Nanobody design against a PepSY domain-containing protein

The site on this alphaproteobacterial PepSY domain-containing protein posed a mixed chemical problem: acidic side chains lay interspersed with aromatic and aliphatic ones. A binder had to cover greasy surface without stranding charged groups away from water.

The target sequence: MTRTILTAAVFTLGATAALARPPENALPLSEILAAIEAEPNFGYFDEIDWDNDDGGHWDIEYYLTDGTEVNIEVDPVTGERR

The starting nanobody (VHH): EVQLVESGGGVVQPGGSLRLSCAASGSISRIYEMAWYRQAPGKQRELVALIGNGRYIFSADSVKGRFTISRVNAKDTVYLQMNSLRPEDTALYYCYMFVESSGSYRAYWGQGTLVTVSS

Co-folded model of the target and the binder:
Amino acid sequence: MTRTILTAAVFTLGATAALARPPENALPLSEILAAIEAEPNFGYFDEIDWDNDDGGHWDIEYYLTDGTEVNIEVDPVTGERR
Amino acid sequence: EVQLVESGGGVVQPGGSLRLSCAASGSISRIYEMAWYRQAPGKQRELVALIGNGRYIFSADSVKGRFTISRVNAKDTVYLQMNSLRPEDTALYYCYMFVESSGSYRAYWGQGTLVTVSS
Repeated sequence: MTRTILTAAVFTLGATAALARPPENALPLSEILAAIEAEPNFGYFDEIDWDNDDGGHWDIEYYLTDGTEVNIEVDPVTGERR
Repeated sequence: EVQLVESGGGVVQPGGSLRLSCAASGSISRIYEMAWYRQAPGKQRELVALIGNGRYIFSADSVKGRFTISRVNAKDTVYLQMNSLRPEDTALYYCYMFVESSGSYRAYWGQGTLVTVSS
């Protein structure tokens, strides 16, 4: 009987993502995080990831002290939010 | 992969003290931030204290003067010294670290350690 349902499209997501890194002239990530932490109602970071799409950027998800979820994309070279 | 292991929770009387510890293990290139968060029943998770890369130390107003965060980089370990504990400090306390590991930059959380302050 029957079919194998192993349609694991192993997107080589991991392997490709392992090669995708911020450029050499990027700001230290610690500096980018410090700017966000300085916000008066900053709560905590939840997920932070490097996204190689659209020329590369930080995807940063964090929560404010009132529980509001904030999602931003940050340019690694300038530190500017998109 | 990176794992955080917390310890030091327990039951204590008001005015008592506890010291929480949390150690990171795994393939770690750099730890950018370490923190303690807590969540009391029916409440949202809140930042208690944070020690960031460089010079940032933060403590919530509700714990200022009573709780002290510290880190030992050689052990990839963060501590929370909790003094003058009050019933309102009762919560599940979570360790947090932001870690660079094998080209990944991710936040990691412990499973939590329970602190109960009962009169």

Residues were numbered sequentially along each chain, not by an antibody scheme. All structures and effects on binding were a model's predictions, plausible guesses rather than measurements. The starting nanobody, which the model could not place confidently on the target, served as the first incumbent, the design against which a mutant was compared.

The first mutant changed glycine 103 to valine in the binder's CDR3 loop, and the predicted effect was strongly positive. The nanobody now had a defined pose, with Val103 resting against target Arg21 and Trp50 and forming a backbone-to-backbone hydrogen bond with Trp50. Valine supplies nonpolar surface and favors an extended backbone, which probably helped the loop pair with the target's strand. This mutant became the incumbent.

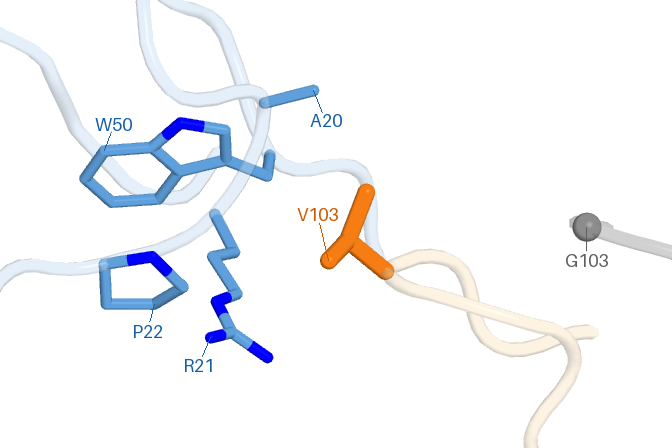
Glycine 103 to valine near target Arg21 and Trp50, with the old binder laid onto the new pose, the old residue in gray, the new in orange and target residues in blue. Dashes in these pictures mark polar contacts in a single prediction; the text follows the consensus of the predictions, so the two can differ.

Changing tyrosine 56 to histidine in CDR2 together with serine 104 to glycine in CDR3 was predicted to impair binding. Position 56 made no lasting contact with either side chain. Gly104 gave up serine's contact with target Asp49, and binder Val103 lost its packing on target Trp50, although binder Tyr96 gained packing on target Tyr44. A looser loop was a plausible but unisolated cause. Neither change was kept.

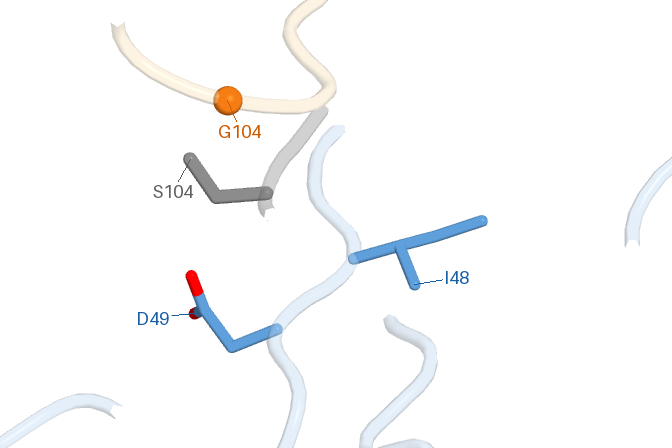
Serine 104 to glycine beside target Ile48 and Asp49.

Serine 104 to aspartate, paired with tyrosine 105 to valine, gave a large predicted loss. The model could no longer settle on a pose. In the incumbent, Ser104 lay against target Asp49, while Tyr105 covered target Leu29 and Ile48 and bonded to the Ile48 backbone. Charge repulsion, the missing ring or both could have been responsible, and the pair was dropped.

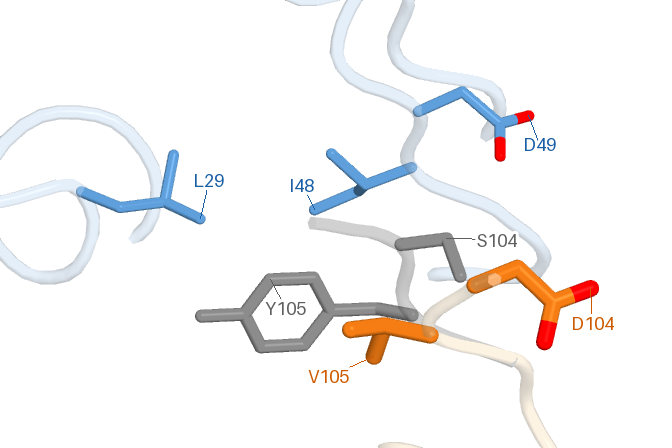
Serine 104 to aspartate and tyrosine 105 to valine, laid onto the incumbent's pose near target Leu29, Ile48 and Asp49.

With valine 103 to isoleucine and serine 104 to aspartate, the nanobody was predicted to bind much more weakly. Again no reliable pose emerged. Both mutants carrying Asp104 had now fared this way, suggesting repulsion from target Asp49, though crowding of target Arg21 and Trp50 by the larger isoleucine could not be excluded. The incumbent stayed.

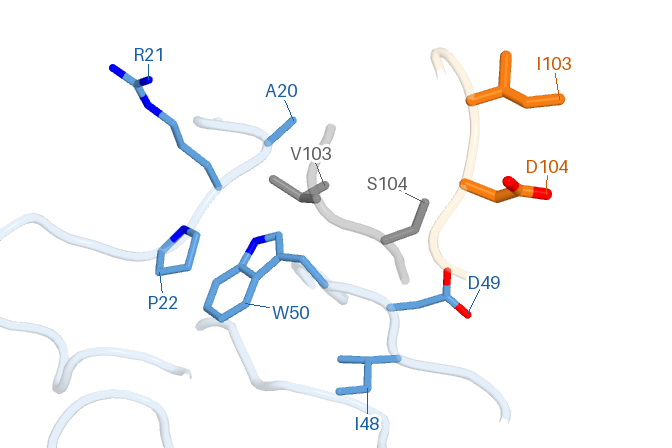
Valine 103 to isoleucine and serine 104 to aspartate, laid onto the incumbent's pose near target Arg21, Asp49 and Trp50.

Phenylalanine 98 to leucine, in CDR3, was expected to help. Phenylalanine had touched target Phe45 and Ile48, whereas leucine touched only Phe45. Meanwhile binder Tyr96 gained packing on target Tyr44, and binder Ser104 went from simply touching target Asp49 to hydrogen bonding with it. The smaller hydrophobic side chain may have let its neighbors seat better. Leu98 joined Val103 in the new incumbent.

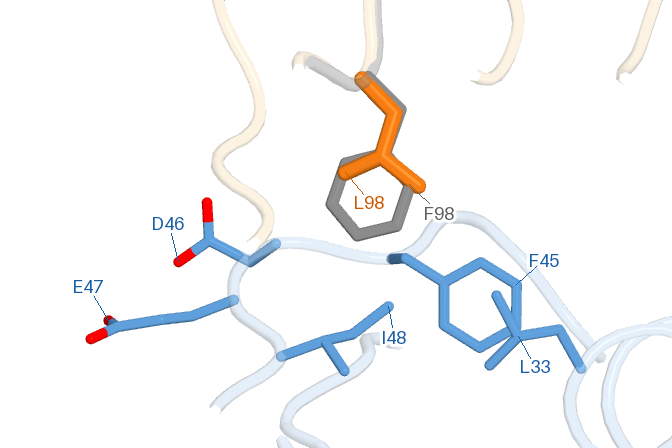
Phenylalanine 98 to leucine near target Phe45 and Ile48.

The predicted effect of glutamate 33 to isoleucine in CDR1, combined with tyrosine 56 to arginine, was negative. Glu33 had sat near the like charge of target Glu37, which isoleucine only grazed, and Arg56 formed a new salt bridge to Glu37. Binder Tyr32 also gained a hydrogen bond to the target's Ser30 backbone, and binder Gln44 reached target Thr65. These seemingly favorable contacts did not explain the result, and both changes were discarded.

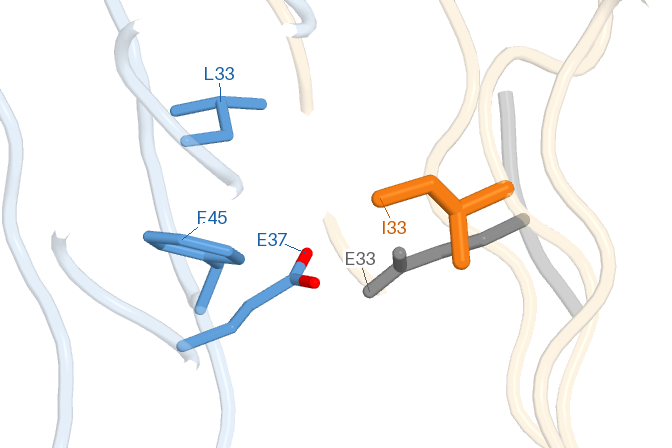
Glutamate 33 to isoleucine near target Leu33, Glu37 and Phe45.

Tyrosine 105 to phenylalanine was expected to hurt. Either ring lay against target Leu29, Ile48 and Trp58, and the backbone hydrogen bond to Ile48 survived. The missing hydroxyl apparently mattered in a way the contacts did not reveal, so tyrosine remained.

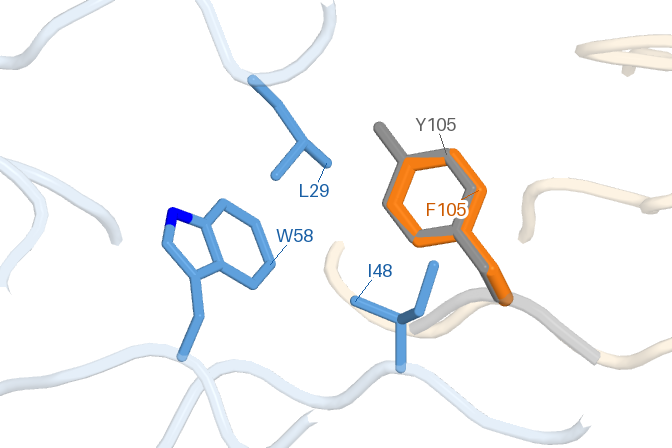
Tyrosine 105 to phenylalanine among target Leu29, Ile48 and Trp58.

Arginine 106 to lysine, also in CDR3, brought a predicted loss. Arginine had lain along target Glu47 and formed salt bridges with it and Asp49, while lysine merely brushed target Asp46 and Glu47. Positive charge alone seemed insufficient, perhaps because lysine lacks the reach and the broad hydrogen-bonding face of the guanidinium group. Arginine was retained.

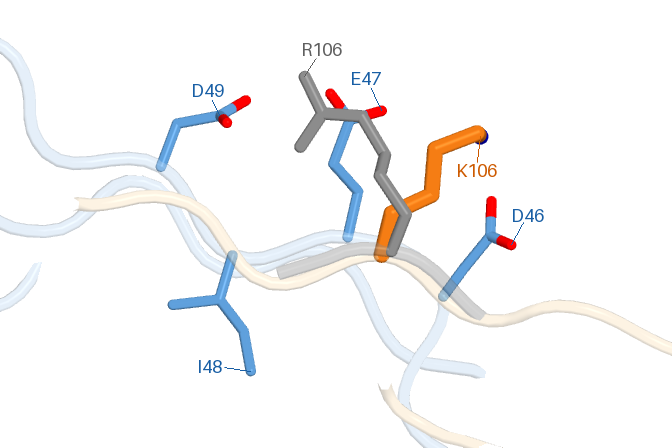
Arginine 106 to lysine beside target Asp46, Glu47 and Asp49.

At the base of CDR3, tyrosine 96 to asparagine was predicted to impair binding severely. Tyrosine had packed against target Tyr44 and hydrogen bonded to the target's Phe45 backbone. Asparagine, presumably too short, did neither. New contacts from binder Tyr32 to target Ser30 and from binder Leu98 to target Ile48 did not compensate, and the mutant was set aside.

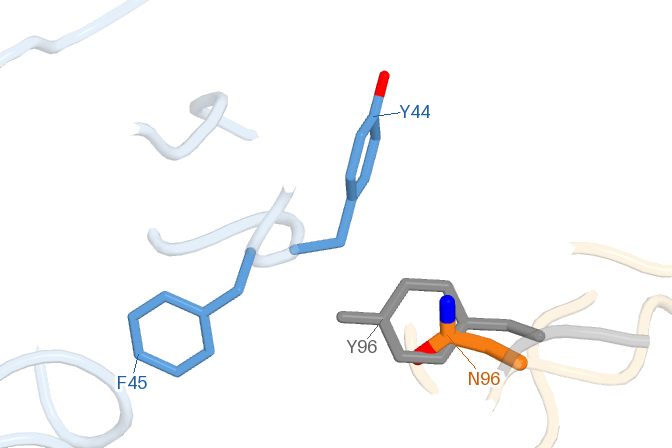
Tyrosine 96 to asparagine near target Tyr44 and Phe45.

For tyrosine 105 to threonine with arginine 106 to glutamate, the predicted effect was strongly negative. Threonine held on to target Ile48 but not Leu29 or Trp58, and glutamate put a negative charge against target Glu47. The pose shifted: binder Val103 left target Trp50 and binder Ser104 lost its bond to Asp49, while binder Tyr32 and Leu98 picked up target Leu29 and Ile48, respectively. Lost packing and repulsion could both have contributed. Neither change went forward.

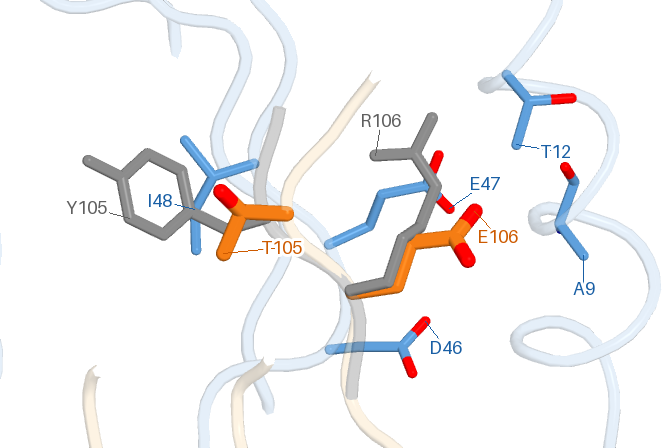
Tyrosine 105 to threonine and arginine 106 to glutamate near target Asp46, Glu47 and Ile48, with the old binder laid onto the new pose.

A mutant combining tyrosine 32 to valine in CDR1 with leucine 98 to phenylalanine was predicted to bind more weakly. Valine lost tyrosine's contact with Leu33 in the target's helix, and Phe98 regained target Ile48. Since restoring phenylalanine undid an earlier predicted gain, the loss could not be pinned on position 32. The incumbent stood.

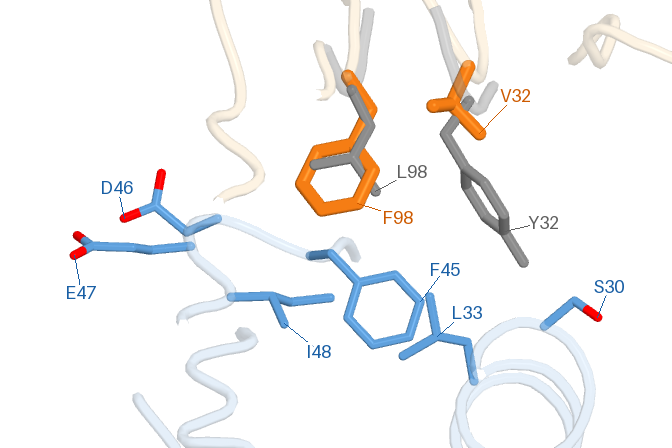
Tyrosine 32 to valine and leucine 98 to phenylalanine near target Leu33, Phe45 and Ile48.

Serine 101 to tyrosine and serine 102 to glycine, made together in CDR3, were predicted to improve binding. Neither position touched the target consistently before or after, so contacts offered no explanation. Glycine may have eased the turn leading into Val103, but the changes were never separated. Both were carried into the new incumbent.

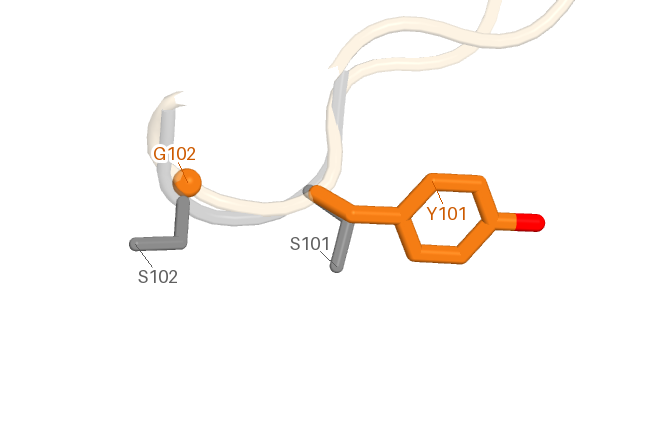
Serine 101 to tyrosine and serine 102 to glycine, with no target residue close enough to be drawn.

Tyrosine 105 to histidine produced a large predicted loss. Histidine kept the packing and backbone bond with target Ile48 but no longer reached Leu29 or Trp58. Binder Val103 also lost its backbone bond to target Trp50, although binder Arg106 gained a salt bridge with target Glu47. The smaller, more polar ring probably covered this hydrophobic patch poorly, and it was not adopted.

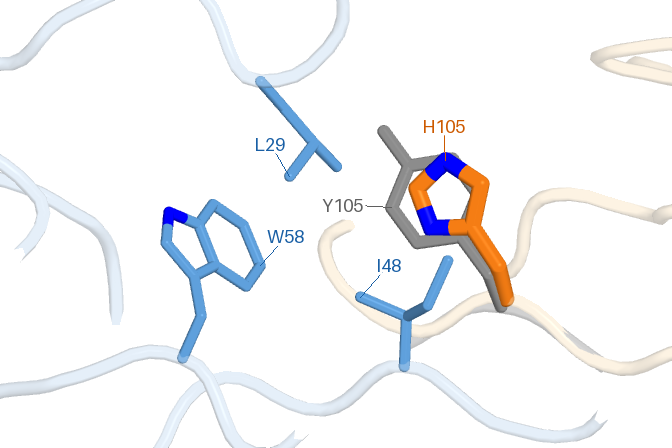
Tyrosine 105 to histidine among target Leu29, Ile48 and Trp58.

Alanine 107 to lysine, in CDR3, was expected to hurt considerably. Alanine had nestled against target Asp46, backbone bonded to backbone. The mutant took a different pose, with lysine touching target Leu33 and forming a salt bridge to target Glu37. The long side chain may not have fitted the original arrangement, despite the acidic surroundings. Alanine stayed.

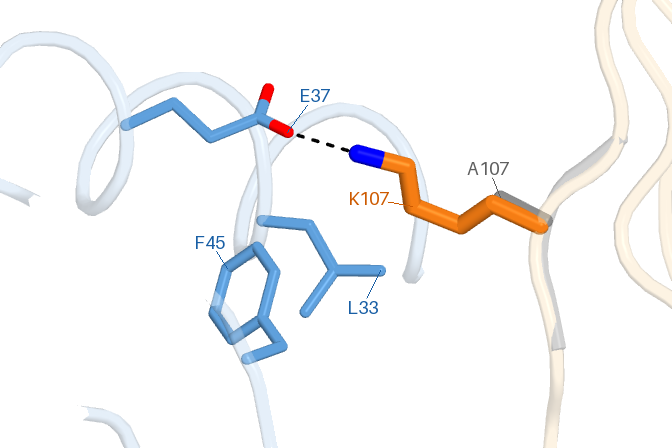
Alanine 107 to lysine near target Leu33, Glu37 and Phe45, with the old binder laid onto the new pose.

Glutamate 33 to histidine plus tyrosine 96 to phenylalanine was predicted to impair binding greatly. His33 replaced the like-charge encounter with a hydrogen bond to target Glu37, and binder Tyr32 bonded to the target's Ser30 backbone. Phe96, however, lost both the packing on target Tyr44 and the bond to Phe45, which it only grazed. As with asparagine, this suggested a role for the tyrosine hydroxyl, though His33 could have shared the blame. The pair was rejected.

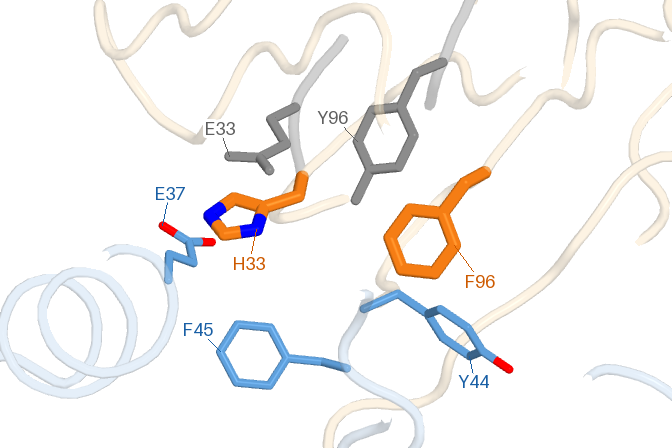
Glutamate 33 to histidine and tyrosine 96 to phenylalanine near target Glu37, Tyr44 and Phe45.

With tyrosine 105 to isoleucine, the nanobody was predicted to bind far more weakly. Isoleucine kept target Leu29 and Ile48, backbone bond included, but missed Trp58. Binder Tyr32 slid from target Ser30 and Leu33 to Leu29, and binder Val103 lost target Arg21. New contacts from binder Leu98 to target Ile48 and binder Arg106 to target Glu47 did not make up for this. Hydrophobicity without a large ring seemed inadequate, so Tyr105 was kept.

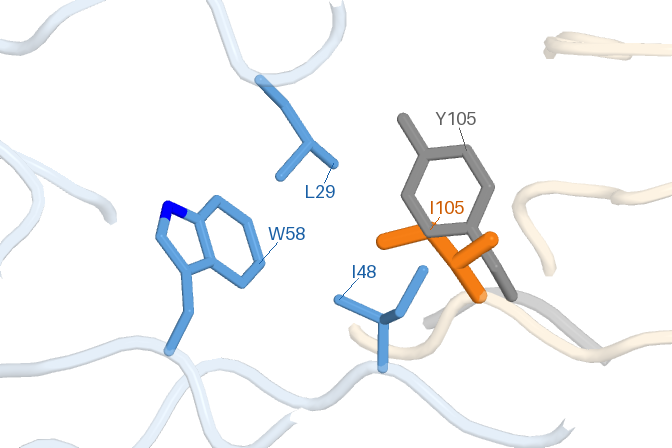
Tyrosine 105 to isoleucine among target Leu29, Ile48 and Trp58.

Arginine 106 to tyrosine had a negative predicted effect. The ring lay against target Glu47 as arginine had, but could not form the salt bridge to Asp49. Lysine had also lacked that bridge, which pointed to it as the likely source of arginine's advantage. The incumbent was unchanged.

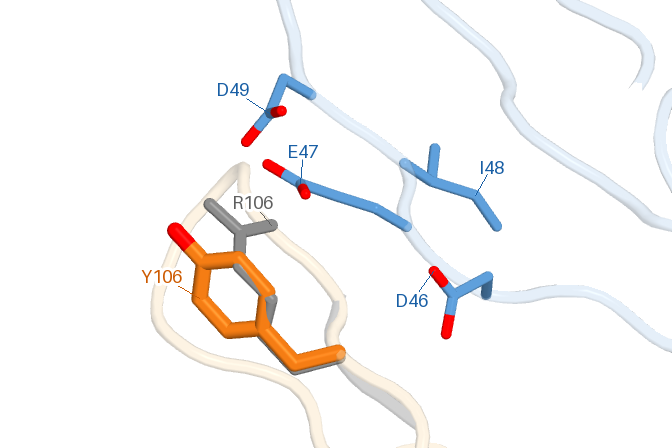
Arginine 106 to tyrosine beside target Glu47 and Asp49.

Glutamate 33 to leucine was expected to hurt. Leucine removed the like charge near target Glu37 but scarcely touched that residue, and binder Tyr32 again bonded to the target's Ser30 backbone. The contacts left the loss unexplained, but every mutant that replaced Glu33 had fallen behind, here with no second change involved. Glutamate remained.

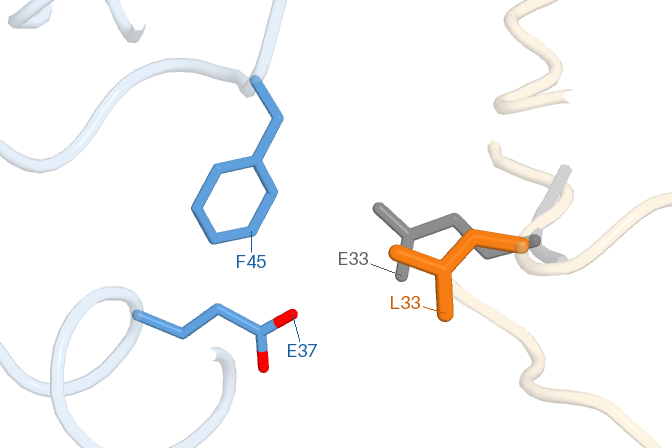
Glutamate 33 to leucine near target Glu37 and Phe45.

The best design overall carried phenylalanine 98 to leucine, serine 101 to tyrosine, serine 102 to glycine and glycine 103 to valine. It had a confidently modelled interface and was predicted to bind far more tightly than the starting nanobody.

Its sequence: EVQLVESGGGVVQPGGSLRLSCAASGSISRIYEMAWYRQAPGKQRELVALIGNGRYIFSADSVKGRFTISRVNAKDTVYLQMNSLRPEDTALYYCYMLVEYGVSYRAYWGQGTLVTVSS

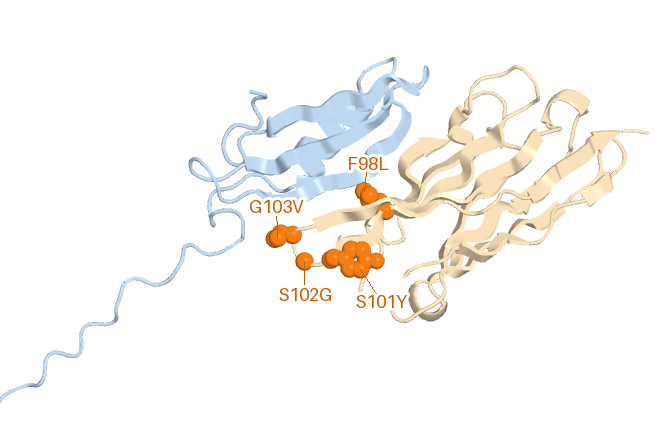
The final complex, with the target in pale blue, the binder in pale orange and side chains that differ from the start as orange spheres.

The predictions favored a CDR3 running along the target's strand, with binder positions 103, 105 and 107 bonding backbone to backbone with target Trp50, Ile48 and Asp46. The preferred side chains were valine at 103, against target Arg21, Trp50 and Trp58; serine at 104, hydrogen bonded to target Asp49; tyrosine at 105, spanning target Leu29, Ile48 and Trp58; arginine at 106, salt-bridged to Asp49; and a small alanine at 107. Nearby they favored leucine over phenylalanine at 98, against target Phe45, and tyrosine at 96, which packed on target Tyr44 and bonded to the Phe45 backbone. Binder Tyr32 and framework Tyr37 and Trp109 completed the interface but were never tested alone. The Tyr101 and Gly102 pair was favored without steady target contact.

The predictions argued against replacing the binder's Tyr96, Tyr105 or Arg106, even with similar residues, and against lysine at 107. Acidic residues at 104 or 106 also looked unfavorable, though only in combined changes. Removing the apparent repulsion between binder Glu33 and target Glu37 never brought a predicted gain, and added contacts at the margins did not make up for disturbing the central ones.